The target was the outer-membrane lipoprotein LolB from Comamonas.

Target sequence: MALQILNPDGSPQDSWSASFQLQGTPSAGQLDIFSPLGSQLALLHWSPDGAWLRQGSEETASDSLPALIERSLGTAVPIEAFFAWLQGHPLQAQGWHADLGQYTQGRISARRTDPLPQAQLKIILQPAP

Starting nanobody, numbered sequentially along the chain: EVQLVESGGGLVQPGGSLRLSCAASGFTDDDYVTAWFRQAPGKEREGVSGIGNDDGVTYYADSVKGRFTISSDNAKNTVYLQMNSLRPEDTAVYYCARVYLGVSTSGDPNLSYYWGKGTLVTVSS

Every structure and every effect on binding described here came from computation, not from experiment.

The first variant was V99→I, in CDR3, where the valine rested against the target's P36. It was predicted to be neutral. The isoleucine hardly reached P36, while the binder's L101 traded its contacts with the target's M1 and I124 for A18 and P36. The loop seemed to exchange one set of contacts for a comparable one, and the starting design remained the baseline.

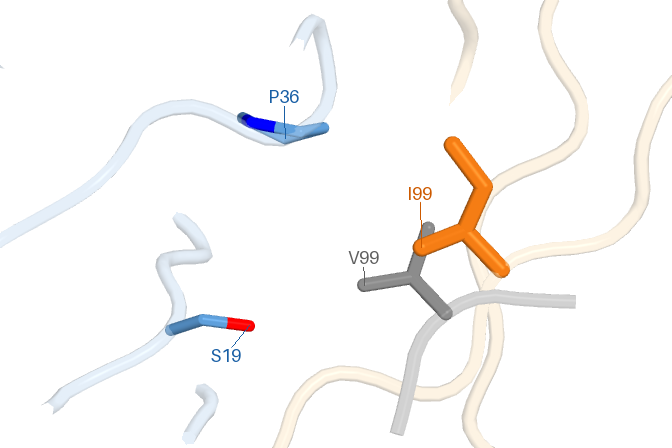
V99→I beside the target's S19 and P36, with the old side chain in gray, the new one in orange and target residues in blue. Each close-up shows one of several predicted models, with close polar atoms joined by dashes; some don't hold up in repeat predictions, and the text doesn't count them.

Y100→L + P109→G changed two CDR3 residues. The tyrosine lay against the target's Q126 and hydrogen-bonded to S19 through its backbone, whereas the proline only grazed Q21. The pair scored about level with the baseline and was not kept. The leucine made little contact, but the glycine backbone bonded to the target's Q21, and the binder's S104 paired with the backbone of L22. These additions may have offset the losses at position 100 and around the target's P36.

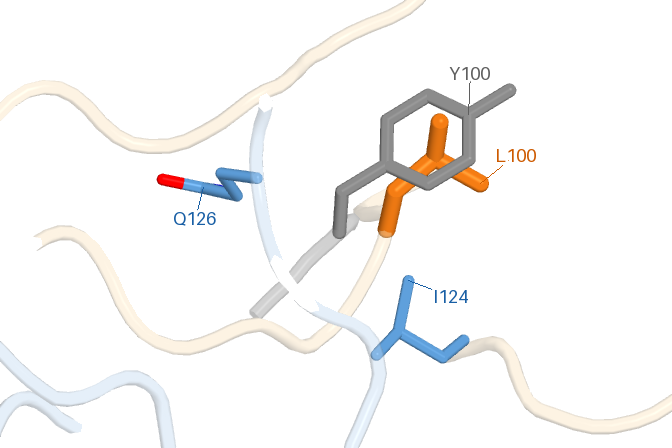
Y100→L, with the target's I124 and Q126.

In A35→F + V103→H, the CDR1 alanine had been just within reach of the target's P36 and L37, and the CDR3 valine of L125 and Q126. This variant was expected to be a much weaker binder. It gave no reliable model of the complex, so contacts could not explain the result. Either ring might have been hard to accommodate, and neither was tested alone.

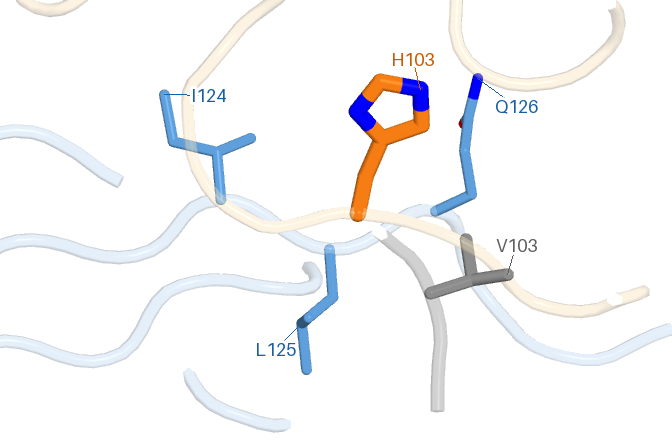
V103→H overlaid on the baseline pose, near the target's I124, L125 and Q126.

Y100→R replaced only the tyrosine that touched the target's S19 and Q126. It was predicted to be beneficial and became the baseline. The arginine packed against Q126 and added a backbone hydrogen bond to it, while the binder's L101 moved onto A18 and P36, and V103 onto I123. The charge was an unlikely explanation, since it sat near the target's equally positive R107. A better seating of the loop was more plausible, although the same neighboring contacts had appeared with V99→I without benefit.

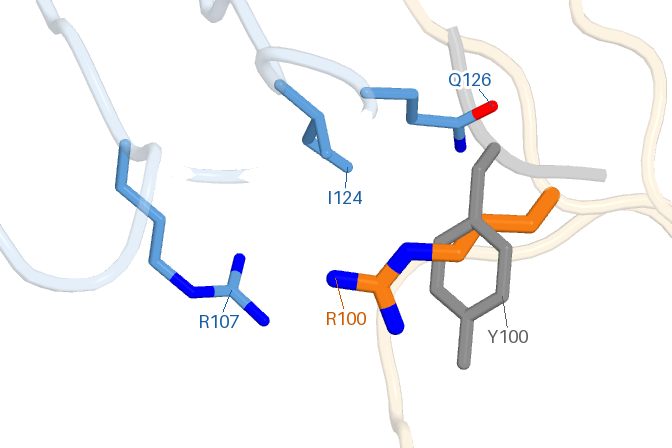
Y100→R, with the target's R107, I124 and Q126.

G102→H put a side chain on a CDR3 glycine whose backbone paired with the target's strand at F20. The substitution was predicted to be harmless but no improvement, and was set aside. The histidine kept that pairing, added a backbone hydrogen bond to S19 and lay against I124 and Q126, and the binder's D30 formed a salt bridge with R107. There was evidently room for a ring, though the added contacts did not explain the unchanged result.

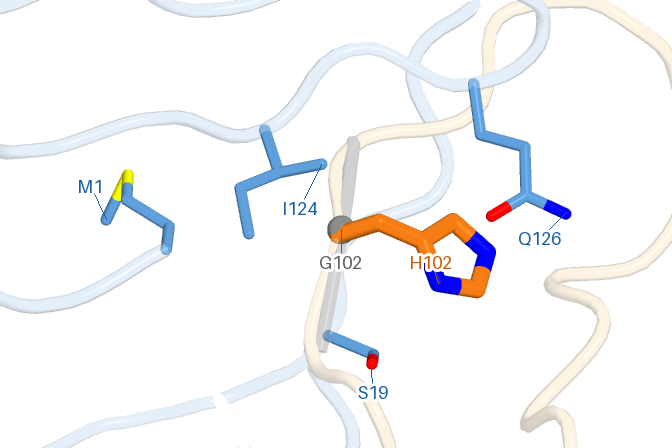
G102→H among the target's M1, S19, I124 and Q126.

G102→P + P109→V altered the same glycine, bonded to the target's F20, along with the proline that now leaned on F34. The result was a large predicted loss, with no dependable pose. Proline has no amide hydrogen and restricts the backbone, so it could have disrupted the strand pairing at position 102, but the valine could also have contributed.

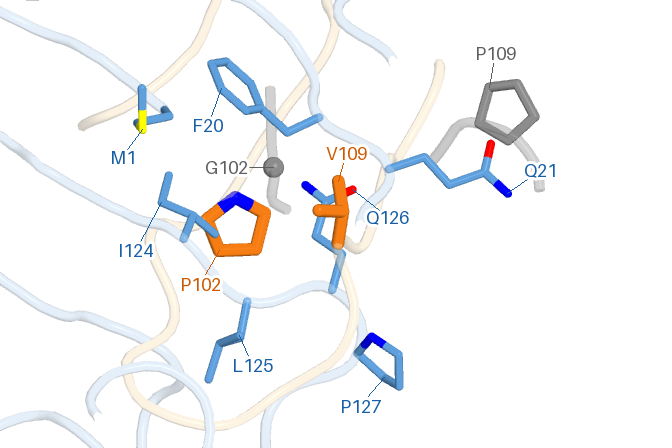
G102→P + P109→V overlaid on the baseline pose, with target residues including F20, Q21, I124 and Q126.

G50→K lay in CDR2, where the glycine made only glancing contact with the target's L37. It scored far below the baseline, and the complex could not be modelled with confidence. The binder's F37 and Y59 had cradled that leucine in the starting design, so a long, charged side chain probably crowded a space that the glycine had left open for it.

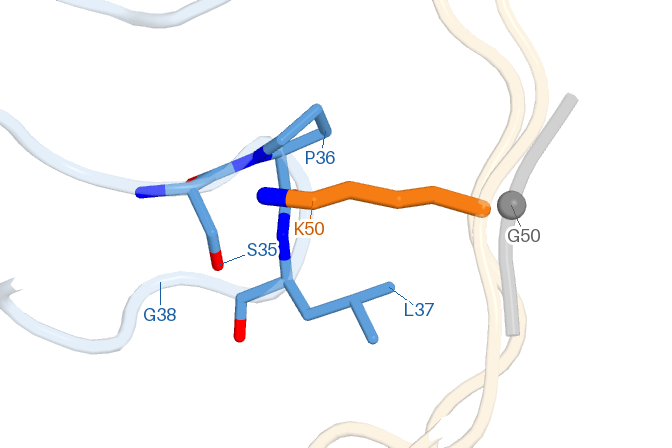
G50→K overlaid on the baseline pose, beside the target's S35, P36, L37 and G38.

V103→I enlarged a valine that by now nestled against the target's F20, L86 and I123, with its backbone paired to I124 and Q126. The prediction was neutral, and the valine stayed. Isoleucine preserved all of those contacts and also reached L22, F82 and L125. This hydrophobic pocket apparently accepted either branched side chain, with valine already filling enough of it.

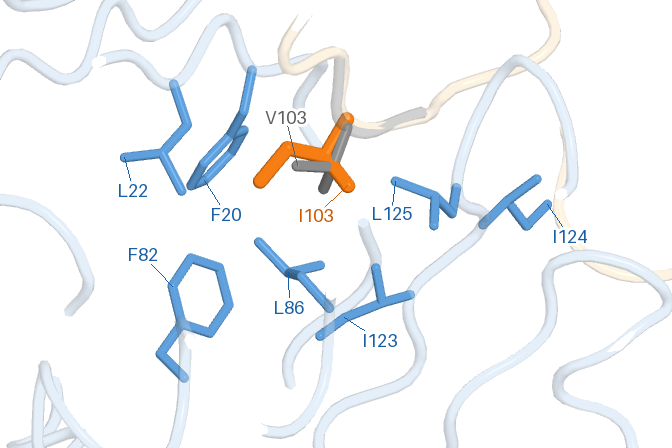
V103→I among the target's F20, L22, F82, L86, I123, I124 and L125.

R100→L removed the arginine that packed against and bonded to the target's Q126, close to R107. The variant scored about the same as the baseline, which was retained. Leucine still touched Q126, without the hydrogen bond, and the binder's D30 formed a salt bridge with R107. Position 100 therefore did not seem to need a positive charge, and relief from repulsion may have balanced the lost bond.

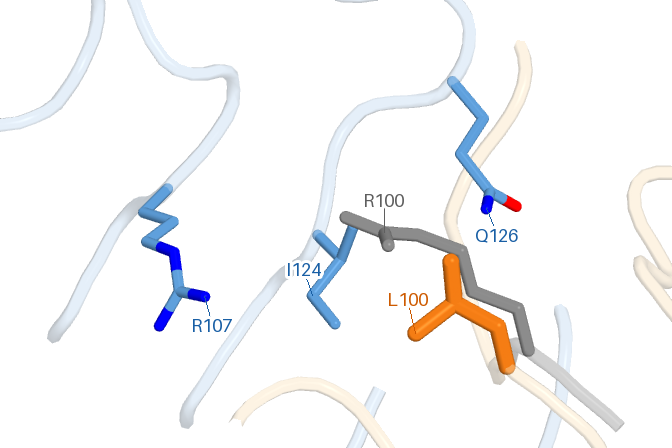
R100→L, with the target's R107, I124 and Q126.

G102→H + S112→F changed the glycine paired with the target's F20 and a CDR3 serine that only brushed Q126. Together they produced a predicted gain and became the baseline. The histidine again engaged S19, F20, I124 and Q126, while the phenylalanine found no consistent partner. Elsewhere, the binder's T105 paired with the backbone of Q126, and its Y113 bonded to the backbone of P36. Because the histidine alone had been neutral, the phenylalanine seemed to matter, perhaps by shaping the loop, either by itself or together with the histidine.

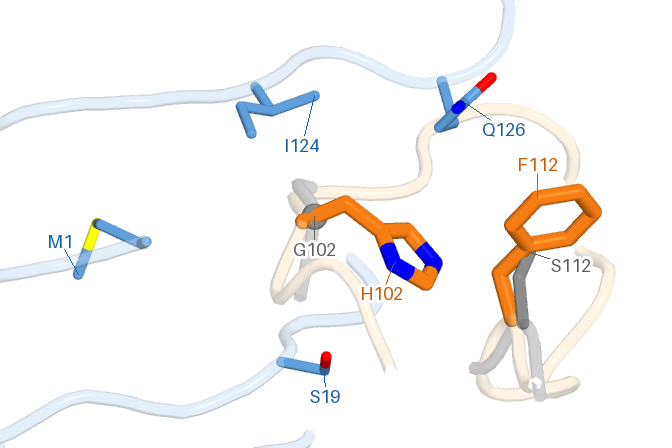
G102→H + S112→F, with the target's M1, S19, I124 and Q126.

D55→L + L111→V involved a CDR2 aspartate at the fringe of the target's S15 and S17, and a CDR3 leucine packed against F34 and G38. The combination was predicted to be deleterious. The new leucine reached the target's P12, but the shorter valine gave up its packing and scarcely met S19, and the binder's Y113 lost its bond to P36. Either the lost packing or a greasy side chain beside polar serines could have been responsible.

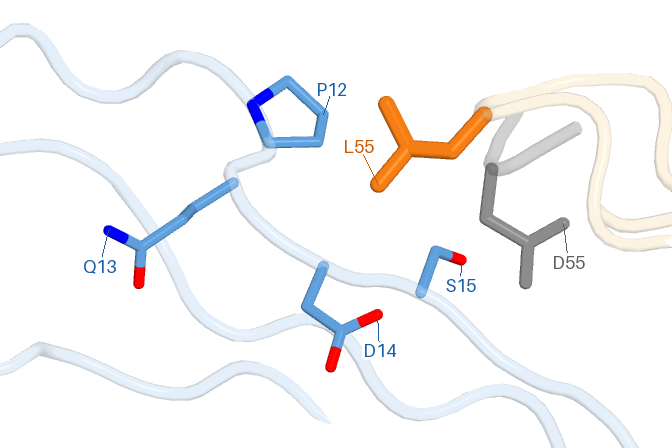
D55→L beside the target's P12, Q13, D14 and S15, with the earlier binder overlaid on the new pose.

In R100→P + L101→I, the arginine had been lying against the target's I124, near R107, and the leucine against S17, A18 and P36. This variant fell far below the baseline in the prediction. The proline made almost no contact, and the isoleucine shifted toward M1, bonding to its backbone and keeping S17 but leaving A18 and P36. The binder's H102, T105 and Y113 each lost a hydrogen bond. That suggested a displaced loop, though it could not be assigned to one substitution.

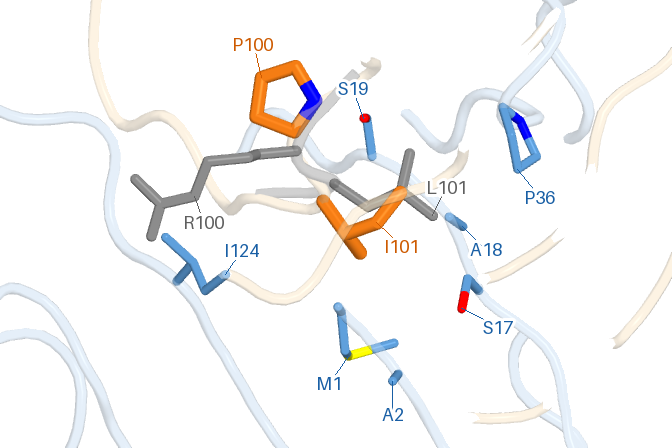
R100→P + L101→I, with target residues including M1, S17, A18, P36 and I124.

L101→P changed just the leucine that touched the target's S17, A18 and P36. It was expected to be a stronger binder and was carried forward. The proline held on to S17 and A18 and formed a backbone hydrogen bond with M1, although the bonds from the binder's T105 and Y113 disappeared. Isoleucine had also bonded to M1, so that bond was probably not the whole story. The ring may have fixed the loop in a suitable shape while still fitting against A18.

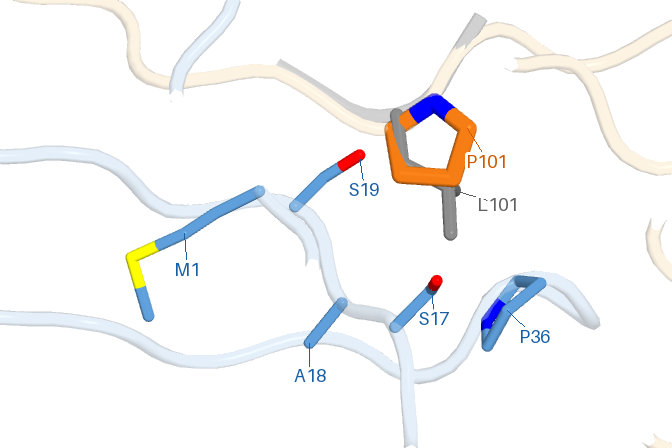
L101→P, with the target's M1, S17, A18, S19 and P36.

P101→H + F112→P replaced that proline, with its contacts to the target's M1, S17 and A18, and the phenylalanine, which had now settled against Q126. The pair was predicted to be very harmful. The histidine touched M1 and hydrogen-bonded to S17 but lost both A18 and the backbone bond to M1, and the new proline had no lasting contact. Moving a rigid residue from one part of CDR3 to another may have reshaped the loop, with either change potentially at fault.

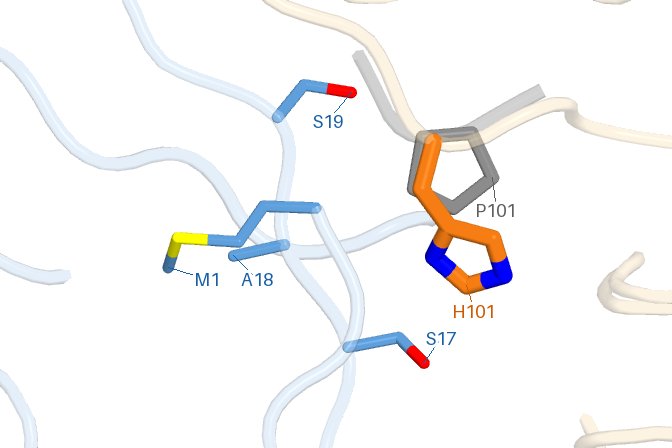
P101→H, with the target's M1, S17, A18 and S19.

H102→G took away the histidine that packed on the target's I124 and Q126 and made backbone bonds to S19 and F20. This brought a predicted loss, so the histidine stayed. Glycine kept only the F20 pairing, and the binder's V57 and P109 slipped off S15 and Q21. New contacts from its R100 and F112 apparently did not compensate. The histidine, neutral when first added, thus seemed useful once P101 and F112 were present.

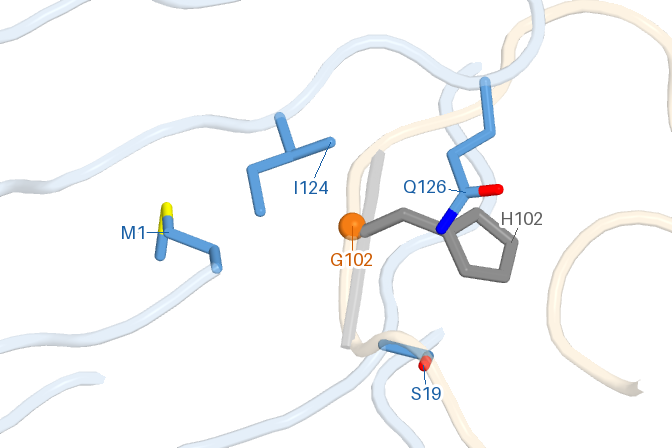
H102→G, with the target's M1, S19, I124 and Q126.

Y59→S shortened a CDR2 tyrosine that packed against the target's P36 and L37 and hydrogen-bonded to the backbone of S17. It was expected to be a far weaker binder. The serine barely reached L37, and the binder's D55 also lost its bond to S15. The tyrosine probably did two jobs, covering the hydrophobic loop with its ring and holding its hydroxyl out to the strand, and serine was too short for either.

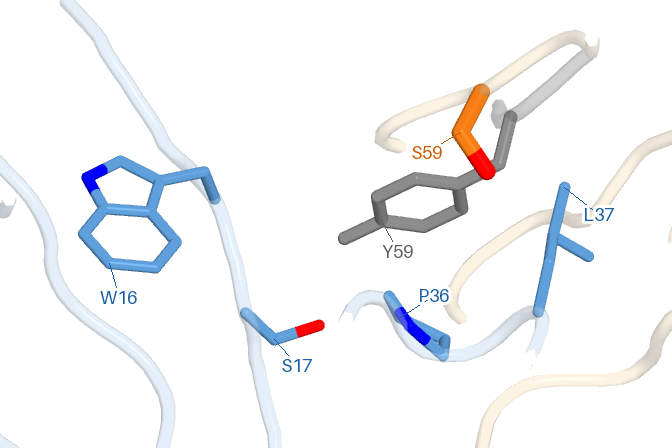
Y59→S, with the target's W16, S17, P36 and L37.

The best design overall carried Y100→R + L101→P + G102→H + S112→F. It scored far above the starting nanobody, with a confidently predicted interface.

Final sequence: EVQLVESGGGLVQPGGSLRLSCAASGFTDDDYVTAWFRQAPGKEREGVSGIGNDDGVTYYADSVKGRFTISSDNAKNTVYLQMNSLRPEDTAVYYCARVRPHVSTSGDPNLFYYWGKGTLVTVSS

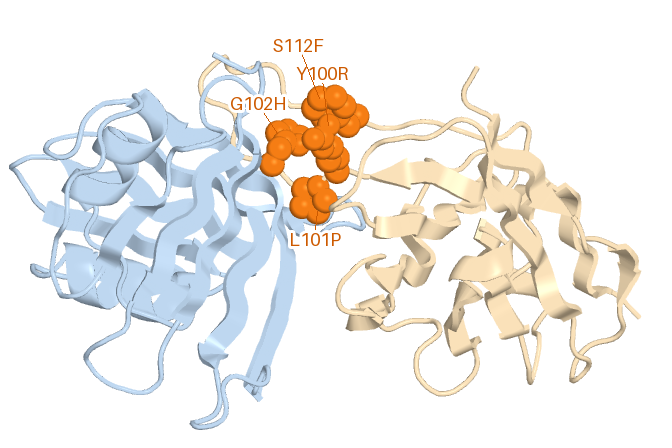
The final complex, with the target in pale blue, the binder in pale orange and the substituted side chains as orange spheres.

Overall, the predictions favored a CDR3 whose residues 102 to 104 paired through their backbones with the target's F20, L22, I124 and Q126. On the binder, they favored proline at 101 against the target's S17 and A18, histidine at 102 together with phenylalanine at 112, and valine or isoleucine at 103 in the pocket formed by F20, L86 and I123. Position 100 accepted arginine or leucine, while the CDR1 aspartates D30 and D31 complemented the target's R107. The target's P36 and L37 formed a second anchor, held by the binder's V33, F37 and Y59.

The clearest things to avoid, according to the predictions, were shortening the binder's Y59, putting a long charged residue in place of G50, and stripping the side chain from H102 in the finished loop. Proline at 100, 102 or 112, rings at 35 and 103, and D55→L + L111→V were also disfavored, but only in paired substitutions, which left their individual effects uncertain.